# Fitting a minibinder to an ABC transporter ATP-binding protein

A tryptophan, large and flat, stands on one of the β-strands of our target, an ABC transporter ATP-binding protein from Alphaproteobacteria. We followed an 89-residue minibinder modelled against the surface around it. Nothing here was measured: every structure is a prediction, and every verdict on binding was inferred from one.

The target sequence: MARTFQNGRLFRDSTVRENLEAGAIGVGLSRRQAYARAVDILDWLELGETADVRADTVPYGIERRVGIARALATHPRWLLLDEPAAGLNDRECEVLMGTLSRMADAFGCGVLIIEHNMRVIMNVCERIHVIDFGRTIAEGTPKEVRENPDVIGAYLGKHRR

The starting binder: NPPFPFLVFTPPGGHPAFFPIALGAGRLMEAMADAEIPITPEMEEVLEQMAAIDFSEDLSEEELEERRERLRRLALRLIDLLEEEERRR

In silico complex, binder last:
Amino acid sequence: MARTFQNGRLFRDSTVRENLEAGAIGVGLSRRQAYARAVDILDWLELGETADVRADTVPYGIERRVGIARALATHPRWLLLDEPAAGLNDRECEVLMGTLSRMADAFGCGVLIIEHNMRVIMNVCERIHVIDFGRTIAEGTPKEVRENPDVIGAYLGKHRR
Amino acid sequence: NPPFPFLVFTPPGGHPAFFPIALGAGRLMEAMADAEIPITPEMEEVLEQMAAIDFSEDLSEEELEERRERLRRLALRLIDLLEEEERRR
Repeated sequence: MARTFQNGRLFRDSTVRENLEAGAIGVGLSRRQAYARAVDILDWLELGETADVRADTVPYGIERRVGIARALATHPRWLLLDEPAAGLNDRECEVLMGTLSRMADAFGCGVLIIEHNMRVIMNVCERIHVIDFGRTIAEGTPKEVRENPDVIGAYLGKHRR
Repeated sequence: NPPFPFLVFTPPGGHPAFFPIALGAGRLMEAMADAEIPITPEMEEVLEQMAAIDFSEDLSEEELEERRERLRRLALRLIDLLEEEERRR
């Protein structure tokens, strides 16, 4: 069972695919099964072209996605991701968050994300229900919530310095 | 960005739900119940401890990091409990 990969580093001298294979072998798959699973996961994540590249040569944003992919190779029921978008630029963040928004359905796993960046939250949720003092203050799409003055006032305005 | 963390909870095969931790454990328990996830007394205790963590903007960076570490440990414990409950079924 996979937990979090936040503090797990990839095997730097191994390829991207080999890192995923290690995860699958770790939960009992044969070498052939692990290879097939790694290929399927990488194709789903649109990382197939990096499969045979050494893990220490990939850009940081791809490295983060490969780490999530390795965790997925274990077929987890639940993943904990602690600030998975930290250090990513806007484009990398959008790519990662789009992947995370589909992951629960595609892999049948629950995901618990801890994040401070509101932009991350807006990319994961279709509908957001914002609660302040036990009462709903906003509900809507990420765009509607992000632009809502009551949300801005509750979470941003009173924390300004 | 707000000073306190958000939890995004997505049940298996479900849709993400957004829950600022500072609003208390009750809303996360409602989301778990809506997803038909049994809530044990031990899970409830963990959720309440997560909600009780102080993330006020007056904390130093060192104090914030300590709070973040405590939240991570509780979140991992919650996942362990979720998996134990699934195995029992």

That tryptophan is the target's Trp78. At the outset, the binder's first strand paired with the target's backbone at Val111, Ile113 and Glu115. Its second strand lay near the target's Val124 and Ile128, and its third helix crossed the target's Trp78 and Leu80.

A script chose the mutations, and each mutant was compared with the best so far, the working design. Throughout, mutated residues belong to the binder, and the partners they touch belong to the target.

## 1. P16A + I79V + L82I + E86L

Pro16, in the second strand, touched Val124. In the third helix, Ile79, Leu82 and Glu86 all met Trp78, with Ile79 also reaching Leu80 and Glu86 forming a salt bridge to Arg77.

The mutant scored far below the starting design and had no reliable placement on the target. Disturbing three partners of Trp78 together may have been too much, but no one mutation could be blamed.

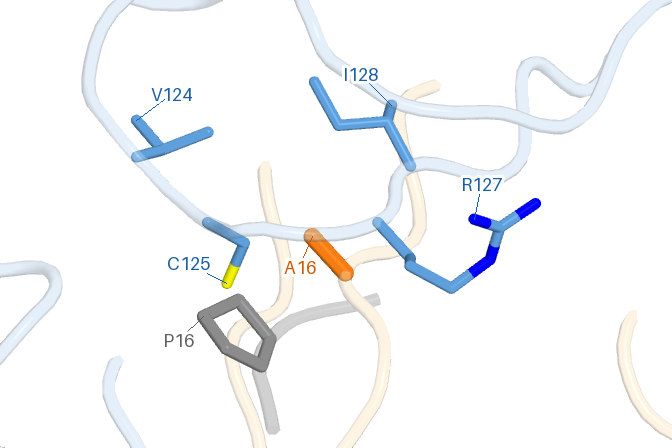
P16A near the target's Val124, Cys125, Arg127 and Ile128, with the old side chain gray, the new one orange and target residues blue. In every panel, a dashed line is a polar contact in that particular model; a bond that most other predictions lack is treated as absent in the text.

## 2. A17V + L82I

Ala17, in the second strand, had no lasting partner, while Leu82 leaned against Trp78.

This pair was expected to enhance affinity and became the working design. Ile82 kept the tryptophan contact, and Val17 still had no partner. The first strand gained contacts with Ile114, Glu115 and Asn117 while losing Tyr155. Valine favors strands and may have steadied the binder, though its effect was not isolated.

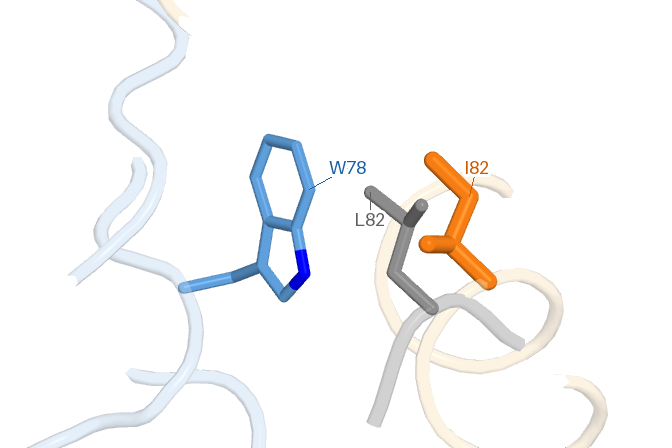
L82I beside the target's Trp78.

## 3. F18W + R68S + D80S

Phe18, in the second strand, sat against Met118, Ile121 and Ile128. In the third helix, Arg68 formed a salt bridge with Glu83 and touched His116, and Asp80 had no regular partner.

The combination scored below the working design. Trp18 exchanged Met118 for Cys125, Ser68 lost the bridge and only grazed His116, and Ser80 found nothing. Extra bulk at 18 or the missing charge at 68 could explain the decline.

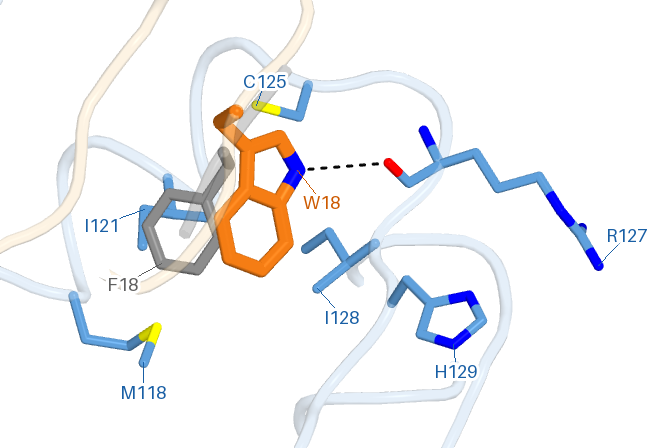
F18W among the target's Met118, Ile121, Cys125 and Ile128.

## 4. P3R + R27N + R68P

Pro3, in the opening loop, touched His116. Arg27, in the first helix, met Ile131 and made a salt bridge with Asp132, while Arg68 bridged to Glu83.

Affinity was expected to fall sharply. Arg3 only brushed His116, Asn27 hydrogen-bonded to the backbone of Ile131, and Pro68 lost contact. Both bridges were gone, and proline, which lacks a backbone NH, may also have strained the third helix.

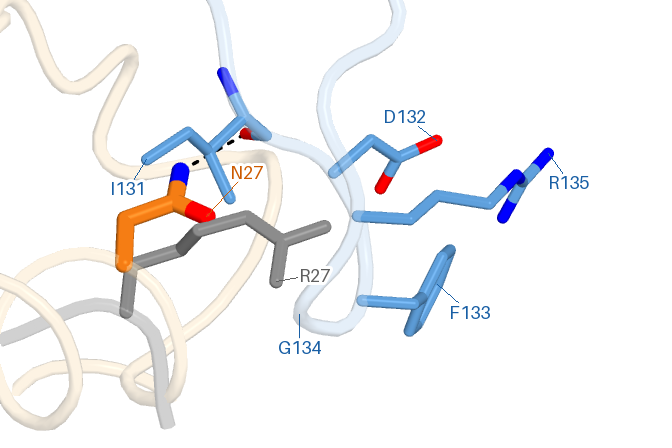
R27N near the target's Ile131 and Asp132.

## 5. F6R + R68Q + L71V + L76Y

Phe6, in the first strand, paired with the backbone of Glu115 and nestled against Met118 and Ile121. Along the third helix, Arg68 met Glu83 and His116, Leu71 met Ile114, and Leu76 met Leu80.

This mutant fell far below the working design, with no dependable bound arrangement. Putting a charge against methionine and isoleucine was a plausible cause, although the helix mutations could also have contributed.

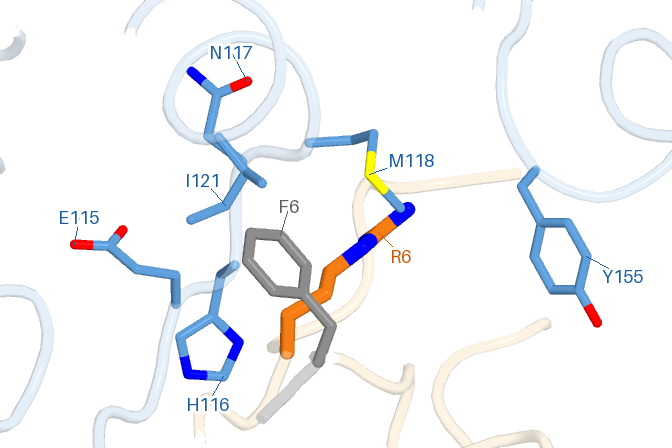
F6R, with the mutant laid onto the earlier design's pose, near the target's Glu115, Met118 and Ile121.

## 6. P12M

Pro12, in the loop between the binder's strands, rested against Trp78, Cys109 and Gly110.

This mutation alone was expected to reduce affinity greatly, and the complex could no longer be modelled with confidence. Methionine is also hydrophobic, so what mattered was probably proline's compact ring and its restraint of the backbone.

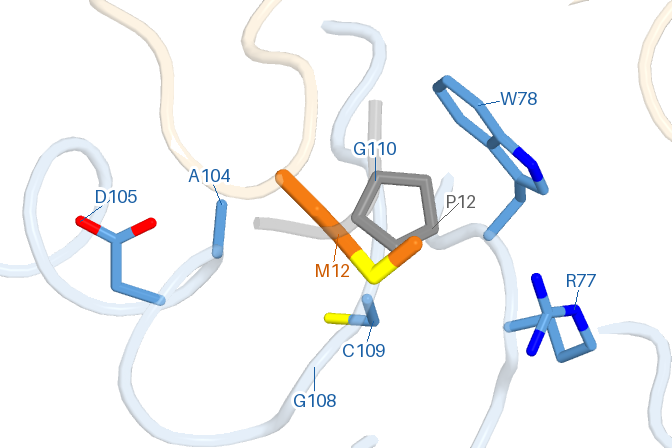
P12M near the target's Trp78, Cys109 and Gly110.

## 7. V8I + T10K

In the first strand, Val8 paired with Ile113 through the backbone and also touched its side chain. Thr10 paired with Val111 and touched Ala104.

The mutant scored about level with the working design and was set aside. Both backbone pairings survived. Ile8 reached Ile121, and Lys10 met Ser101 and formed a salt bridge with Asp105. The binder's Gly13 lost its backbone bond to Ala104, which perhaps offset those gains.

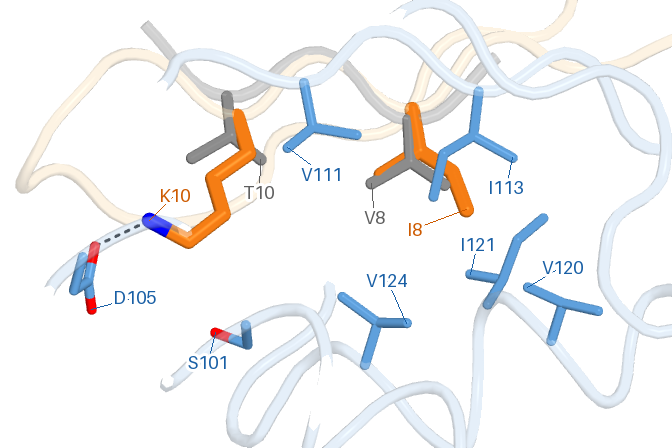
V8I + T10K near the target's Ser101, Asp105, Ile113 and Ile121.

## 8. P5M + T10K + P16A + L23G

Pro5, just before the first strand, touched His116, and Thr10 met Ala104 and Val111. Pro16 now only skimmed Ser101, as the loop residue Leu23 did Ile131 and Asp132.

Together these were expected to enhance affinity, and all four were carried forward. Met5 kept His116, Lys10 again bridged to Asp105, Ala16 settled against Val124 and Cys125, and Gly23 had no partner. Removing prolines may have let the strands fit more closely. T10K and P16A had each appeared earlier without a gain, so context seemed to matter.

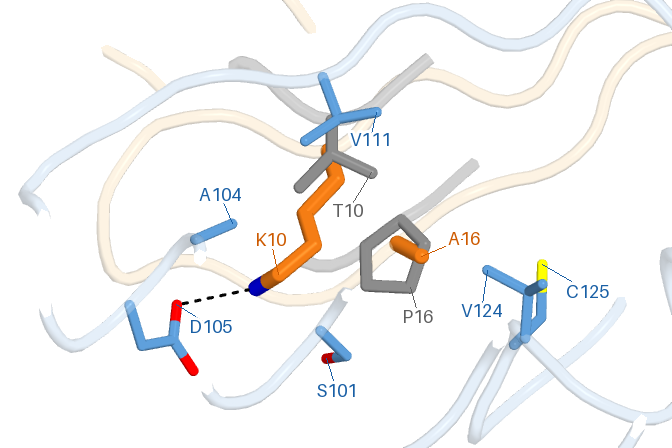
T10K + P16A near the target's Ser101, Asp105, Val124 and Cys125.

## 9. F18A

Phe18 now lay against four hydrophobic residues: Met118, Ile121, Ile128 and Val130.

Cutting it back to alanine scored above the working design, and the mutation was kept. Ala18 retained Ile128 and formed backbone hydrogen bonds with Arg127 and His129. The binder's Ala16 bonded to the backbone of Glu126, and its Val17 reached Arg127. The ring had probably propped the two strands apart, a reading consistent with the decline of the mutant carrying tryptophan here.

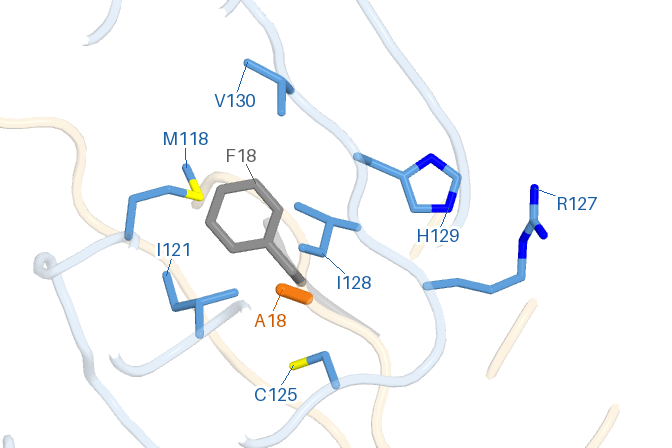
F18A near the target's Arg127, Ile128 and His129.

## 10. L76F + E86D

In the third helix, Leu76 touched Phe5 and Leu80. Glu86 bridged to Arg77 and hydrogen-bonded to Trp78.

Expected affinity was essentially unchanged, so the working design stayed. Phe76 kept Leu80 and traded Phe5 for Arg3 and Thr4. The shorter Asp86 held its bridge but lost the bond to Trp78. Preserving hydrophobicity and charge apparently sufficed.

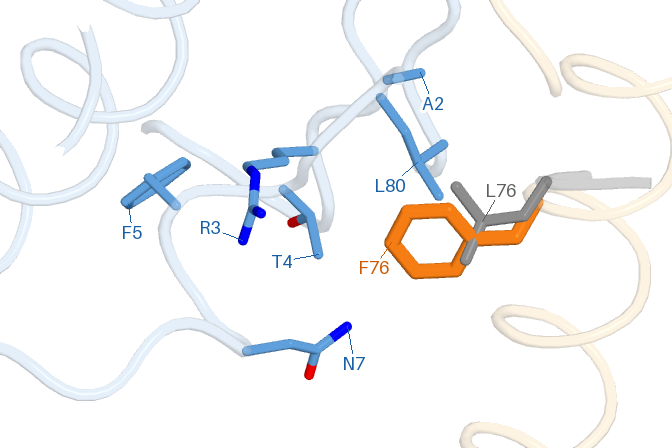
L76F near the target's Arg3, Thr4, Phe5 and Leu80.

## 11. I37L + L78Y

Ile37 reached from a loop to the target's Trp78. The binder's own Leu78, in the third helix, made only glancing contact with Leu112.

These mutations were expected to reduce affinity. Neither new side chain held on to the target, and the binder's Arg27 lost a salt bridge it had by then formed with Glu139. Isoleucine's branching may have suited the tryptophan better, or tyrosine may have disturbed the binder's own packing.

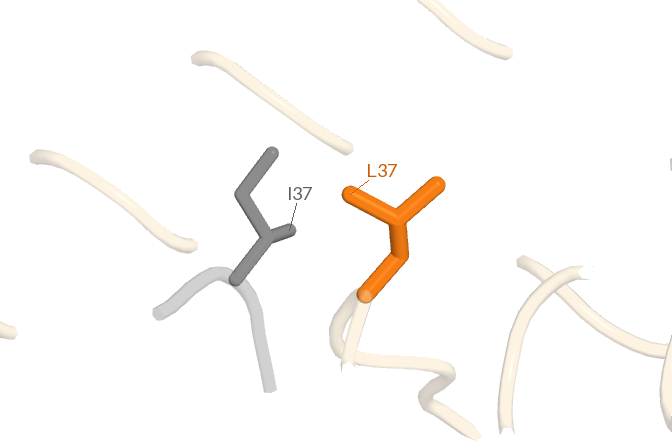
I37L, with the old binder laid onto the new pose and no target residue close enough to draw.

## 12. R27N + I82V

Arg27 touched His129 and bridged to Glu139, while Ile82 lay against Trp78.

The mutant scored neither clearly above nor clearly below the working design and was not adopted. Asn27 kept His129 without the bridge, and Val82 still reached Trp78. The bridge therefore looked dispensable, and position 82 seemed to accept a smaller aliphatic side chain.

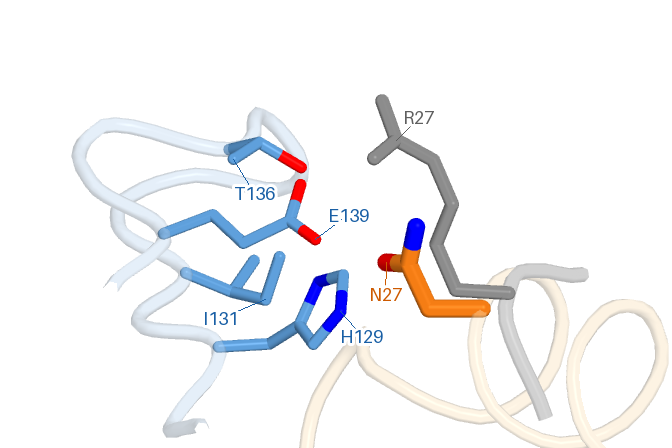
R27N near the target's His129 and Glu139.

## 13. P11V

Pro11, in the loop after the first strand, lightly brushed Trp78 and Gly110.

A large loss of affinity was expected from this single mutation. Val11 made contact with Trp78, but the binder's Phe9 and Pro12 both lost it, and Pro12 also left Gly110. Pro11 had probably shaped the loop so that its neighbors could engage the target.

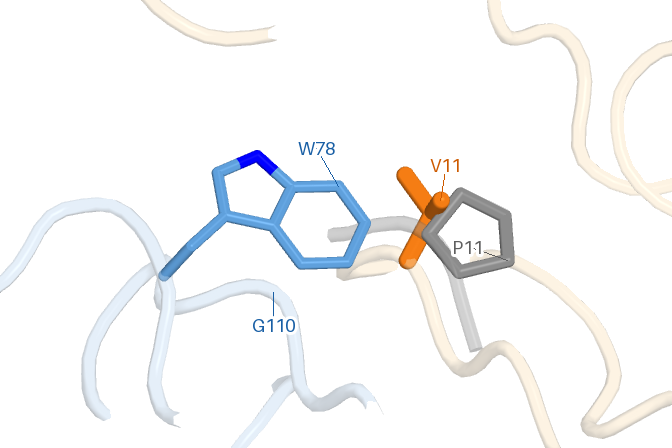
P11V beside the target's Trp78 and Gly110.

## 14. M5F + L7D

Met5 touched His116, and Leu7, in the first strand, lay against Leu112.

The pair scored far below the working design. The binder shifted, bringing its Phe5 to Ile128, leaving Asp7 without a partner and losing contacts with Ser101, Val124 and Glu126. Aspartate suits neither a strand nor a leucine neighbor, which made L7D the likelier cause, though it was never tested alone.

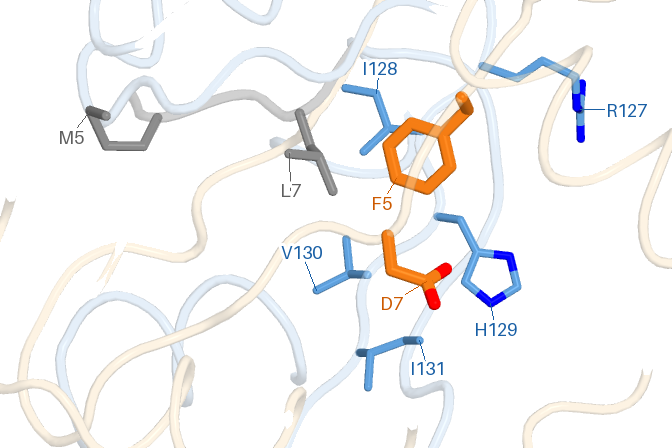
M5F + L7D, with the old binder laid onto the new pose, near the target's Arg127, Ile128 and His129.

## 15. N1F + F19D + L71E + D80N

The terminal Asn1 just grazed His159, and Phe19, in the second strand, touched His129. In the third helix, Leu71 met Ile114, and Asp80 brushed Met1.

This set was expected to reduce affinity severely. The binder moved, and Glu71 ended up bridging to Arg77 and hydrogen-bonding to Trp78, while the other three new residues had no stable partners. Replacing two hydrophobic contacts with charges probably undermined the original fit.

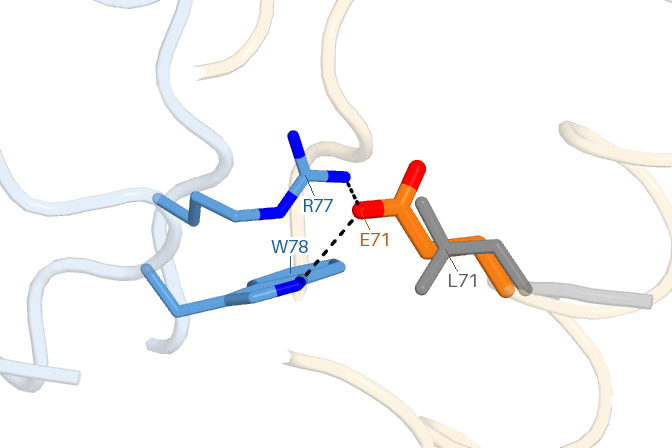
L71E, with the old binder laid onto the new pose, near the target's Arg77 and Trp78.

## 16. F4P + H15P + R27P

Phe4, in the opening loop, skimmed Glu115 and His116. His15, just before the second strand, touched Glu126, and Arg27 met His129 and Glu139.

The mutant scored above the working design and replaced it. Pro4 lay against Tyr155, Pro15 kept Glu126, and Pro27 gave up its contacts. The binder's Arg72 also reached Ile114. Stiffer loops may have helped, but the three prolines could not be credited separately.

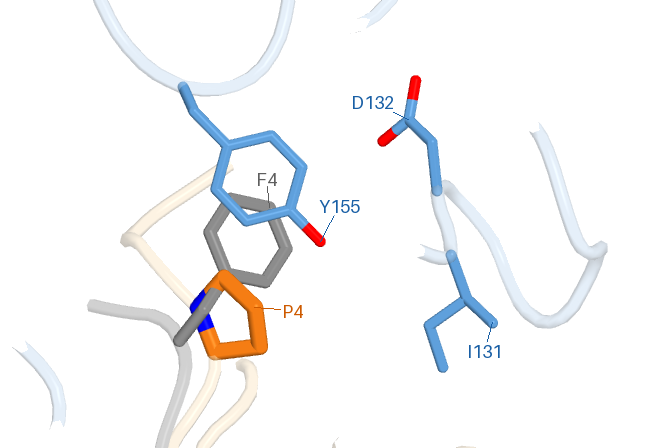
F4P near the target's Ile131, Asp132 and Tyr155.

## What the predictions favored

That last mutant was the best overall. It scored far above the start, had a confidently predicted interface, and carried F4P + P5M + T10K + H15P + P16A + A17V + F18A + L23G + R27P + L82I.

The final binder: NPPPMFLVFKPPGGPAVAFPIAGGAGPLMEAMADAEIPITPEMEEVLEQMAAIDFSEDLSEEELEERRERLRRLALRLIDLIEEEERRR

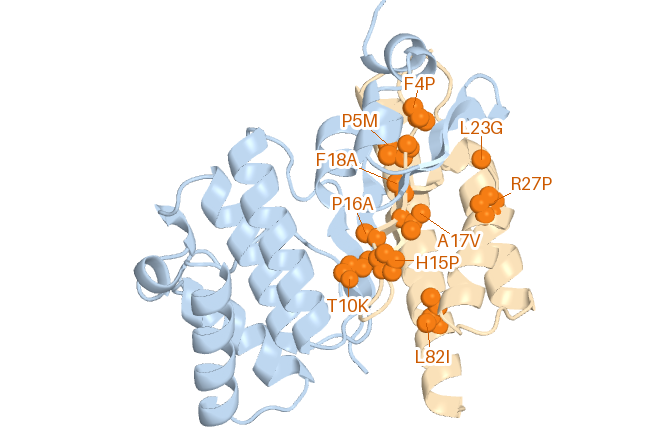
The final complex, with the target pale blue, the binder pale orange and side chains that differ from the start as orange spheres.

The predictions favored backbone pairing along two target strands. The binder's Phe6, Val8 and Lys10 paired with the target's Glu115, Ile113 and Val111, with hydrophobic side chains at 6 to 9 and the lysine reaching the target's Asp105. Along the target's Glu126 to His129, they favored small residues at binder positions 16 and, most clearly, 18.

The target's Trp78 was surrounded by the binder's nonpolar Phe9, Pro12, Ile37, Ile79 and Ile82. The binder's Leu71 and Leu76 covered the target's Ile114 and Leu80. Nearby, its Arg68 and Arg72 faced the target's Asp82 and Glu83, and its Glu86 faced the target's Arg77. Every mutant that replaced Arg68 scored lower, though always in company with other mutations.

The clearest things to avoid were replacing the binder's Pro11 or Pro12 and putting bulk at 18. On evidence from combined mutations, the predictions also disfavored charges at binder positions 6, 7, 19 and 71, where the best design offered the target hydrophobic side chains.